Reading a nanobody interface on a bacterial DUF4298 protein

A binder at this site had to settle on a mostly helical surface where small hydrophobic side chains lay among glutamates, lysines and serines. Covering the hydrophobic groups meant also finding partners for any polar groups shut away from water.

The target was a bacterial DUF4298 domain-containing protein: MKATLTIEEFPIIRDALKREMALLEAKLQLIKEEVNGFEKRFNMSSSKFIQDFEQGILGDDQAFFEWWGLVRGAIKLEEKMSKIKAVLSS

The starting binder was a 124-residue nanobody: EVQLVESGGGLVRAGGSLRLSCAASLRTFSFLIKYLGWFRQDPGKEREFVAAISANDGSTSYPDSVKGRFTISKDNARNAVYLQMNNLKPEDTAVYYCAVNLEYSIAEKDFSYWGQGTQVTVSS

Backbone model:
């Protein structure tokens, strides 16, 4: 027998997901602040940076590896947040 | 891949209102988006900027031709952007496109992803 689980039937799980979402939102905001710093420092959008860095044309400055990691991490974080939002918006 | 799908177009009498919607894939509202916007075009004419909203701070921009009549907004929970069009005039007749921009400019050439468009027709 396969049971369908809904967020409305499990208030403890719904509250846990809301807390997790709040933590992820806070983390994303901190990442955004650091990424904005890199964009200002190098006068370049992160979209352009990712394109150029991953094509190997920017060199290997340590700052670029840090910037790249932050942007890729933020994208993954947004994917996770989108899944949680979908569950909470039943 | 990023997809944008417009809806809400149609036929309306002058003075009327329409609300356009643009549904976006998850990646369209991603961390990298700087602006979301609306453009419009009559056949055989150049595309015209209609509205933009900043993904970062929600500030908006409009040309004088629509200022005070049109309002752009976004809903991050639904991955959607909207254009509320009030007091419509026959000259507002056009195909309306939504678009997203990953750069710090709102110039048309910097918008990277475009919808297929929705027809708005305003009869006198």
């Amino acid at each position: 027998m396969k049971a369908t689980l809904t967020i409305e039937e499990f208030p403890i799980i719904r509250d846990a997901l809301k807390r997790e979402m709040a933590l992820l939102e806070a983390k994303l905001q901190l990442i955004k602040e650091e990424v904005n710093g890199f964009e200002k420092r190098f006068n370049m959008s992160s979209s352009k940076f990712i394109q150029d860095f991953e094509q190997g044309i920017l060199g290997d400055d340590q700052a670029f590896f840090e910037w790249w990691g932050l942007v890729r991490g933020a994208i993954k974080l947004e994917e996770k947040m989108s899944k949680i939002k979908a569950v909470l918006s039943s | 891949e990023v997809q944008l799908v417009e809806s809400g177009g149609g036929l309306v009498r002058a003075g009327g209102s329409l609300r356009l919607s643009c549904a976006a894939s998850l990646r369209t509202f991603s961390f990298l988006i700087k602006y979301l916007g609306w453009f419009r075009q009559d056949p055989g004419k150049e595309r015209e900027f209609v509205a933009a909203i900043s993904a970062n701070d929600g500030s908006t921009s409009y040309p004088d031709s629509v200022k005070g009549r049109f309002t752009i907004s976004k809903d991050n929970a639904r991955n959607a952007v909207y254009l509320q069009m009030n007091n419509l005039k026959p000259e507002d007749t056009a195909v309306y496109y939504c678009a997203v921009n990953l750069e710090y400019s709102i110039a048309e050439k910097d918008f990277s992803y475009w919808g297929q468009g929705t027809q708005v027709t305003v009869s006198s």

Structures and binding changes alike came from a model's predictions, and none was measured. Numbering runs sequentially along each chain, without an antibody scheme. Mutations were always in the nanobody, within its binding loops (CDR1 to CDR3), and each variant was built on the current lead, initially the starting design.

1. The first variant changed phenylalanine 29 to arginine, leucine 32 to threonine, lysine 34 to histidine and leucine 102 to threonine. Phe29 had grazed target Glu78, and Leu32 target Ser46, Ser47 and Val71; Lys34 had formed a salt bridge with target Glu39, and Leu102 had rested on target Ser47. The variant was predicted to bind less strongly than the current lead. No reliable pose emerged, perhaps partly because histidine, short and mostly neutral, could not sustain the bridge.

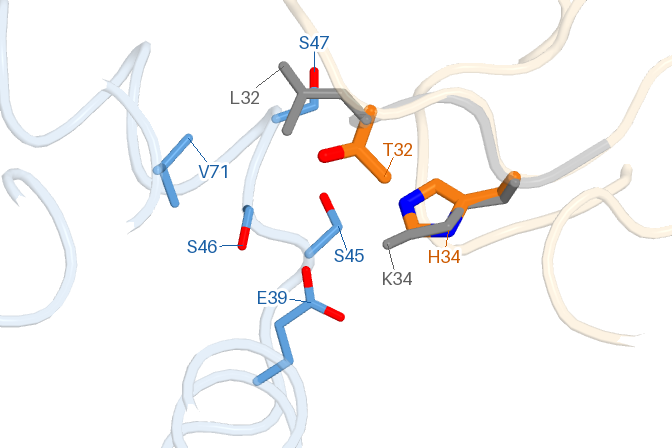
Leucine 32 to threonine and lysine 34 to histidine, overlaid on the earlier pose near target Glu39, Ser46 and Val71, with old side chains gray, new ones orange and target residues blue. Only one of the repeated predictions is pictured each time, with dashes for its possible hydrogen bonds; the text goes by what most predictions agree on, which may be fewer bonds.

2. Serine 30 to arginine and lysine 34 to arginine replaced a light contact with target Glu78 and the bridge to target Glu39. This was probably a weaker binder. The model could not place it confidently, so positive charge beside the glutamates seemed insufficient; arginine's bulk may have mattered.

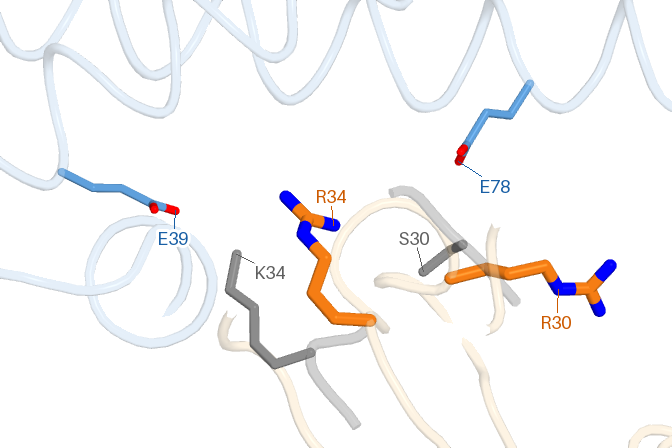
Serine 30 to arginine and lysine 34 to arginine, with target Glu39 and Glu78.

3. Leucine 32 to threonine came alone, at a residue that had only brushed target Ser46, Ser47 and Val71. The computed verdict was worse, with no dependable pose. Such faint contacts hardly explained this; leucine may have helped shape CDR1.

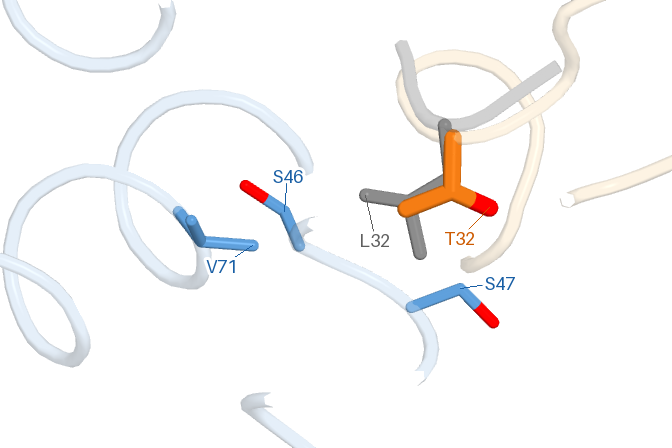
Leucine 32 to threonine, overlaid on the earlier pose beside target Ser46, Ser47 and Val71.

4. This variant changed phenylalanine 29 to tyrosine, phenylalanine 31 to leucine, leucine 32 to isoleucine and leucine 102 to methionine. Phe31 had the broadest footprint, lying against target Lys32, Val35, Val71, Ala74 and Glu78, with a backbone hydrogen bond to the last. According to the model, binding decreased. The pose became uncertain despite the conservative chemistry, suggesting that shape mattered too.

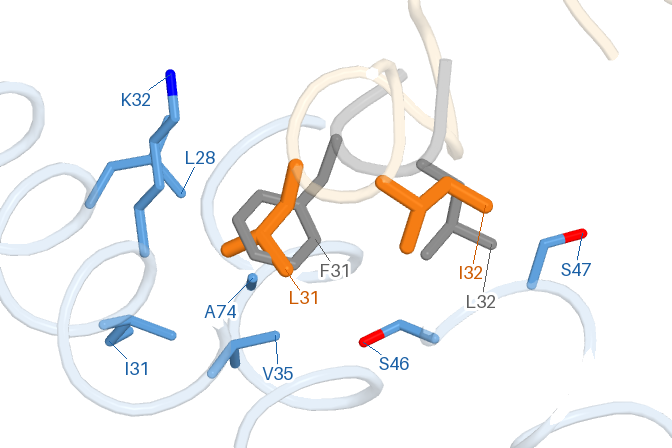
Phenylalanine 31 to leucine and leucine 32 to isoleucine, near target Lys32, Val35, Ser46 and Ala74.

5. Leucine 32 to asparagine and lysine 34 to histidine altered the light contacts around target Ser46 and the bridge to target Glu39. The prediction was a loss of affinity. No convincing pose remained, and either the polar side chain at 32 or the reduced charge at 34 could have been responsible.

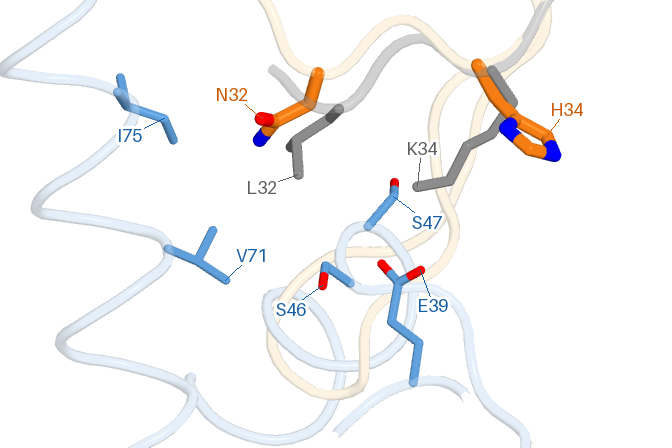
Leucine 32 to asparagine and lysine 34 to histidine, overlaid on the earlier pose near target Glu39, Ser46 and Val71.

6. Next came leucine 26 to phenylalanine, phenylalanine 31 to valine, leucine 32 to isoleucine and tyrosine 104 to histidine. Leu26 had skimmed target Ser82, while Tyr104 had hydrogen-bonded to target Glu39 and packed against it and Ser45. Modelled binding was weaker than the current lead's, and the placement was unreliable. Shrinking both Phe31 and Tyr104 may have removed too much contact.

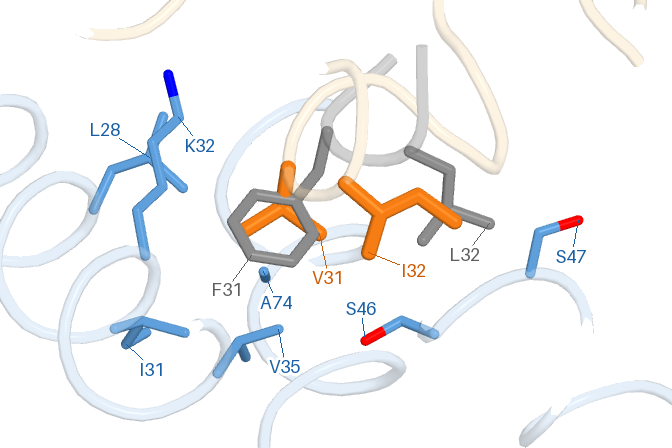
Phenylalanine 31 to valine and leucine 32 to isoleucine, near target Lys32, Val35, Ser46 and Ala74.

7. Leucine 102 to phenylalanine and glutamate 103 to arginine changed the residues resting on target Ser47 and hydrogen-bonding to target Ser45. The resulting nanobody was expected to be a weaker binder. It had no settled pose, possibly because arginine cannot accept a serine's hydrogen bond as glutamate can.

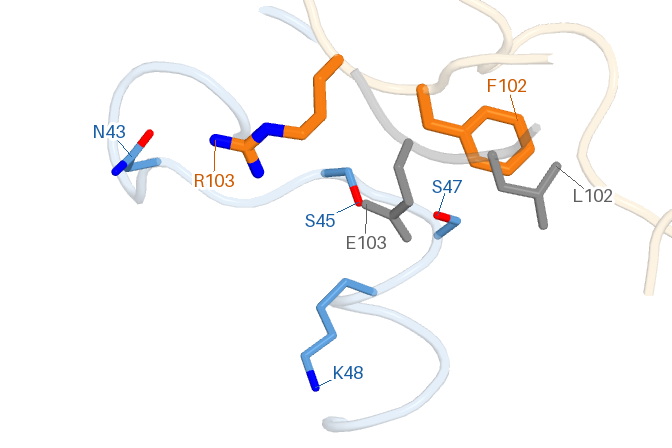
Leucine 102 to phenylalanine and glutamate 103 to arginine, near target Ser45, Ser47 and Lys48.

8. Phenylalanine 29 to serine, phenylalanine 31 to valine, lysine 34 to asparagine and glutamate 103 to serine affected contacts with target Glu78, the Val35 patch, Glu39 and Ser45. The model's call was worse, without a trustworthy pose. Every side chain had shortened and two charges had gone, so no single cause stood out.

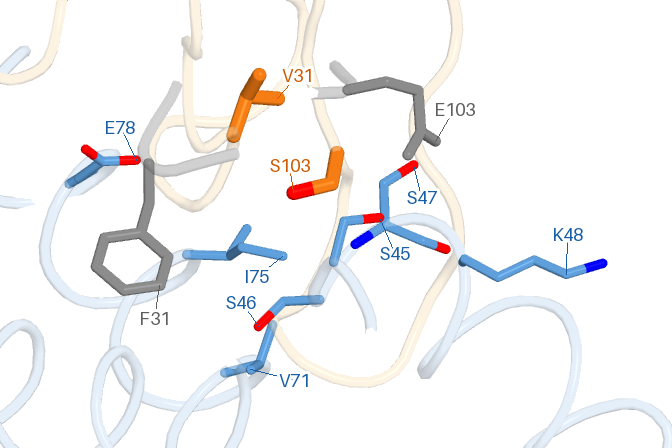
Phenylalanine 31 to valine and glutamate 103 to serine, overlaid on the earlier pose near target Ser45, Val71 and Glu78.

9. Leucine 102 to glutamate replaced the side chain lying against target Ser47. According to the model, binding increased, and this variant became the current lead. Glu102 kept the packing and added a hydrogen bond to that serine, probably because a carboxylate could satisfy a hydroxyl that leucine had merely covered.

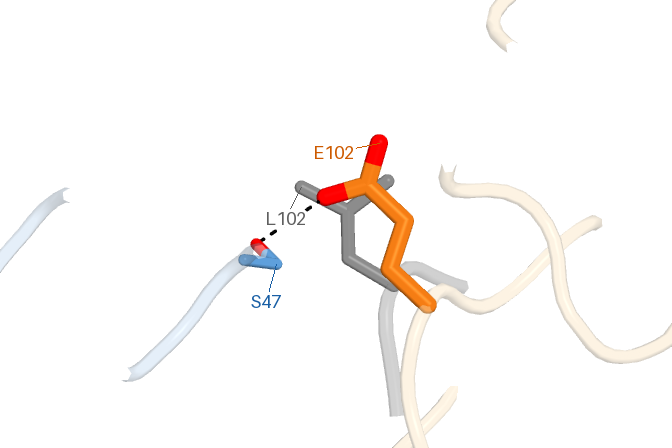
Leucine 102 to glutamate, beside target Ser47.

10. Leucine 26 to glutamine accompanied phenylalanine 31 to isoleucine. In the current lead, Leu26 had made a backbone hydrogen bond to target Ser82, and Phe31 had covered the patch around target Val35. A gain of affinity was predicted, and both mutations were carried forward. Gln26 made no lasting contact. Ile31 retained target Lys32, Val35, Ala74 and the backbone bond to Glu78, but lost Val71, while Ser30 gained its own backbone bond to target Glu78. The loop may have seated better, though neither mutation was isolated.

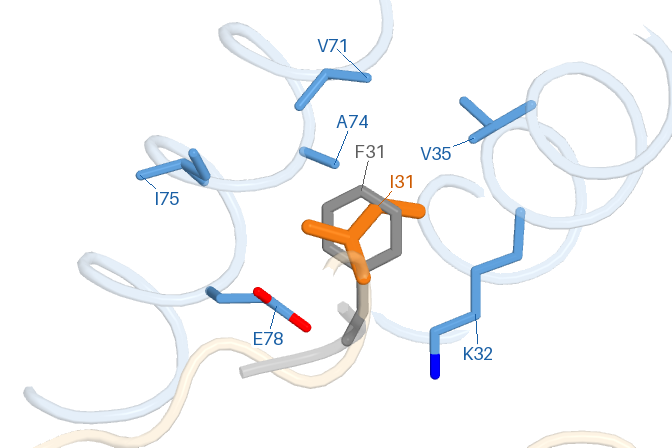
Phenylalanine 31 to isoleucine, among target Lys32, Val35, Val71, Ala74 and Glu78.

11. This variant changed phenylalanine 29 to tyrosine, serine 30 to glycine, glutamate 102 to leucine and glutamate 103 to arginine. Phe29 had lain against target Ile75, Glu78 and Glu79; Ser30 had hydrogen-bonded to target Lys32 and Glu78, and the glutamates to target Ser47 and Ser45. It was predicted to bind far less strongly. No credible pose survived, plausibly because both carboxylates facing the serines were gone.

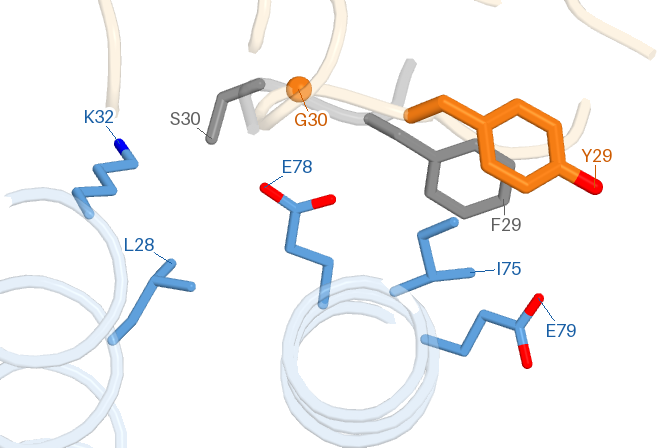
Phenylalanine 29 to tyrosine and serine 30 to glycine, near target Lys32, Ile75, Glu78 and Glu79.

12. Arginine 27 to tyrosine, phenylalanine 29 to asparagine, serine 30 to threonine and tyrosine 104 to asparagine came together. Arg27 had leaned on target Glu79, and the others had chiefly engaged target Ile75, Glu78 and Glu39. The product was probably a weaker binder. Tyr27 and Asn104 made no steady contacts, and Asn29 touched only target Ile75, while Thr30 preserved serine's hydrogen bonds and packed against target Glu78. The lost contacts likely outweighed that addition.

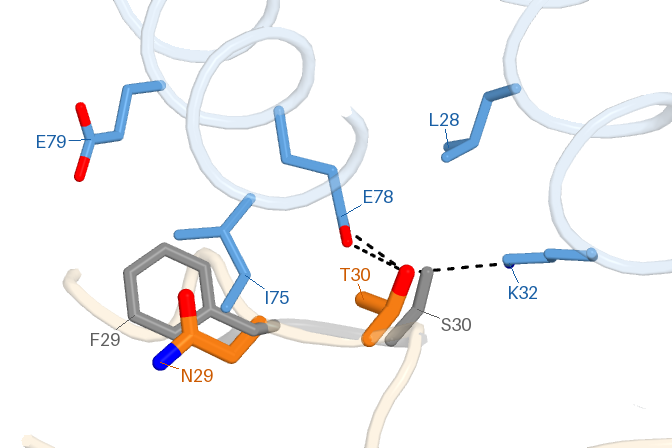
Serine 30 to threonine and phenylalanine 29 to asparagine, near target Lys32, Ile75 and Glu78.

13. Phenylalanine 29 to leucine and isoleucine 31 to valine trimmed the residues on target Ile75, Glu78 and Glu79 and on target Lys32, Val35 and Ala74. The computed verdict was worse. Leu29 kept only Ile75 of its target contacts, and Val31 no longer reached target Lys32; valine may have been too small for the patch.

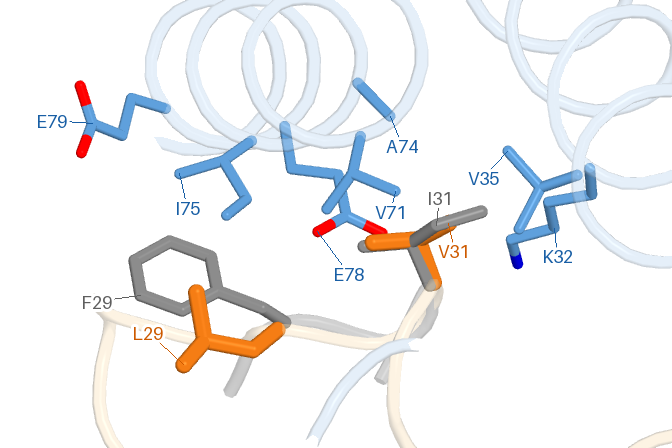
Isoleucine 31 to valine and phenylalanine 29 to leucine, near target Lys32, Val35, Ala74 and Ile75.

14. Serine 30 to alanine removed the hydroxyl that had bonded to target Lys32 and Glu78. In the model, binding was essentially unaffected, and the current lead stood. The backbone bond to target Glu78 persisted, suggesting that the side-chain bonds added little, as often happens where water competes.

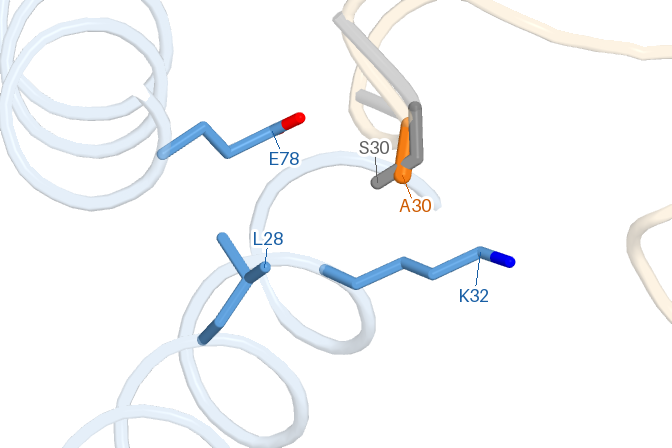
Serine 30 to alanine, with target Leu28, Lys32 and Glu78.

15. Phenylalanine 29 to asparagine and serine 30 to alanine, facing target Ile75, Glu78, Glu79 and Lys32, joined serine 54 to asparagine and asparagine 101 to serine, which had no steady contacts. Affinity was predicted to rise, and all four entered the current lead. Asn29 touched only target Ile75, Ala30 kept just the backbone bond, and the other two still made no contact. The contacts did not explain the gain.

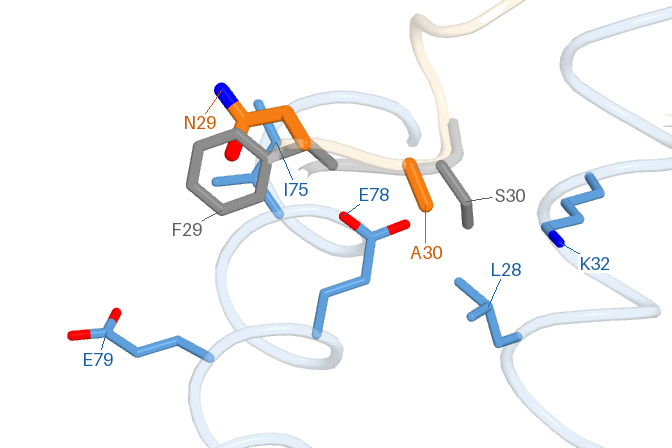
Phenylalanine 29 to asparagine and serine 30 to alanine, near target Lys32, Ile75 and Glu78.

16. Glycine 58 to aspartate altered a CDR2 position without stable target contact. The variant was predicted to bind about as strongly as the current lead and was not kept. Asp58 also made no contact, presumably leaving its charge in solvent.

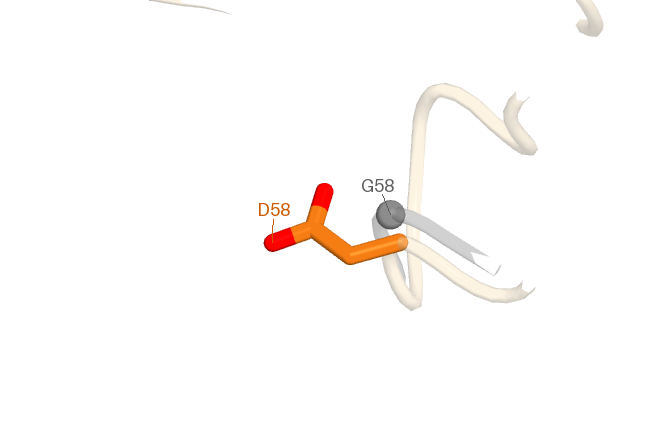
Glycine 58 to aspartate, with no target residue close enough to draw.

17. Glutamine 26 to leucine and lysine 109 to glutamate changed two residues that had not steadily touched the target. This was probably a weaker binder. Leu26 grazed target Ser82 and Glu109 remained unengaged, which offered no clear explanation.

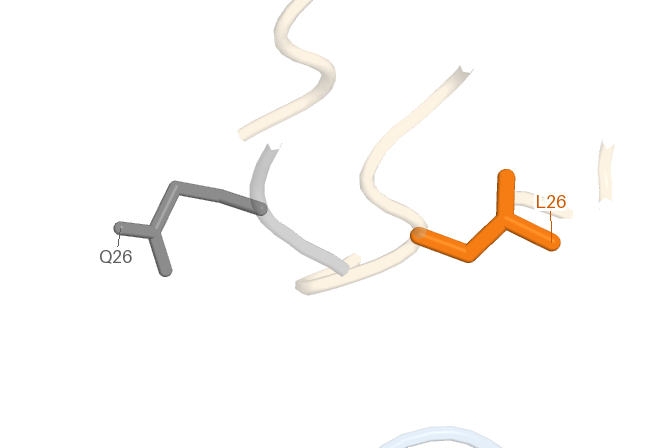
Glutamine 26 to leucine, with the earlier binder overlaid on the new pose and no target residue nearby.

18. Alanine 107 to arginine and lysine 109 to glutamate involved two CDR3 positions without lasting contacts. The model's call was no appreciable difference, so the current lead remained. Neither new residue engaged the target. This hinted that Leu26 had caused the previous loss, unless Arg107 compensated for Glu109.

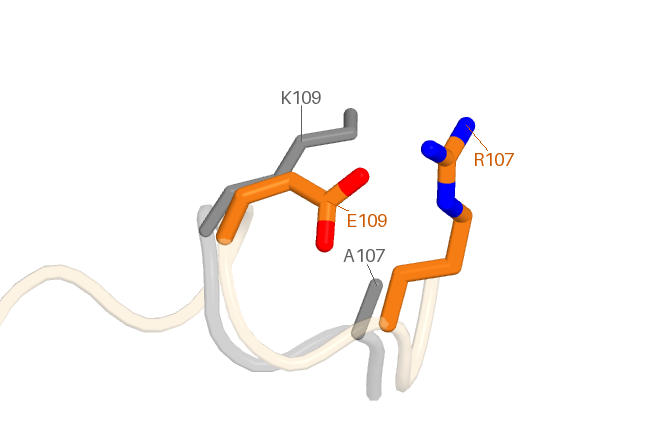
Alanine 107 to arginine and lysine 109 to glutamate, with no target residue close enough to draw.

19. Isoleucine 31 to valine, leucine 32 to glutamine, lysine 34 to arginine and glutamate 102 to leucine altered contacts with the target's Val35 patch, Ser46, Glu39 and Ser47, respectively. According to the model, binding fell sharply, and no confident placement was found. Several anchors had probably been disturbed at once.

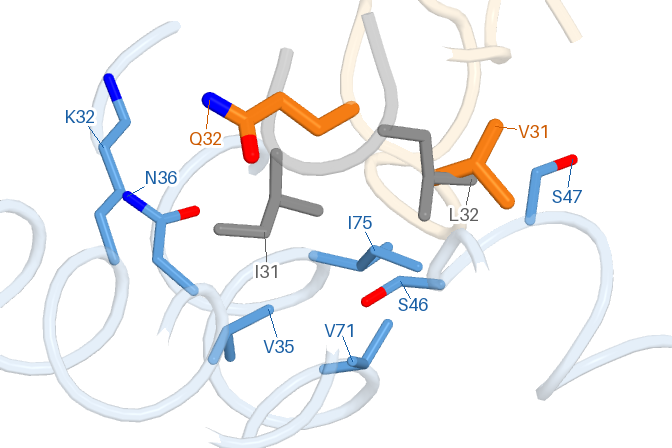
Isoleucine 31 to valine and leucine 32 to glutamine, overlaid on the earlier pose near target Lys32, Val35 and Ser46.

The best design was variant 15, carrying Gln26, Asn29, Ala30, Ile31, Asn54, Ser101 and Glu102. It was predicted to bind far better than the start, with moderate confidence in its interface.

Its sequence was: EVQLVESGGGLVRAGGSLRLSCAASQRTNAILIKYLGWFRQDPGKEREFVAAINANDGSTSYPDSVKGRFTISKDNARNAVYLQMNNLKPEDTAVYYCAVSEEYSIAEKDFSYWGQGTQVTVSS

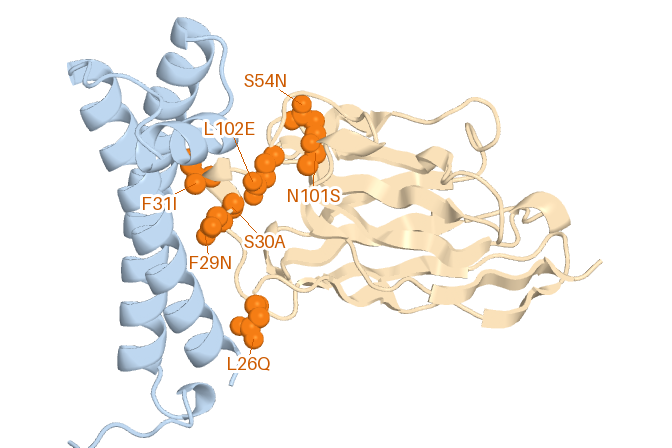
The final complex, with the target pale blue, the binder pale orange and side chains differing from the start as orange spheres.

The predictions favored an interface carried by CDR1 and CDR3. In CDR1, that meant hydrophobic Ile31 on target Lys32, Val35 and Ala74, Leu32 against target Ser46, and the backbone of residues 30 and 31 bonded to target Glu78. Small side chains sufficed at binder positions 29 and 30, while Arg27 packed on target Glu79 and Ser82. Target Glu39 was best served by Lys34's positive charge and Tyr104's hydrogen bond. In CDR3, glutamates at 102 and 103 suited target Ser47 and Ser45, with Glu102 the only isolated gain.

The predictions argued against valine at binder position 31 and against replacing Leu32, Lys34, Glu103 or Tyr104, even with similar residues. Of these warnings, only the one for Leu32 rested on a single mutation; the others came from combinations and were less certain.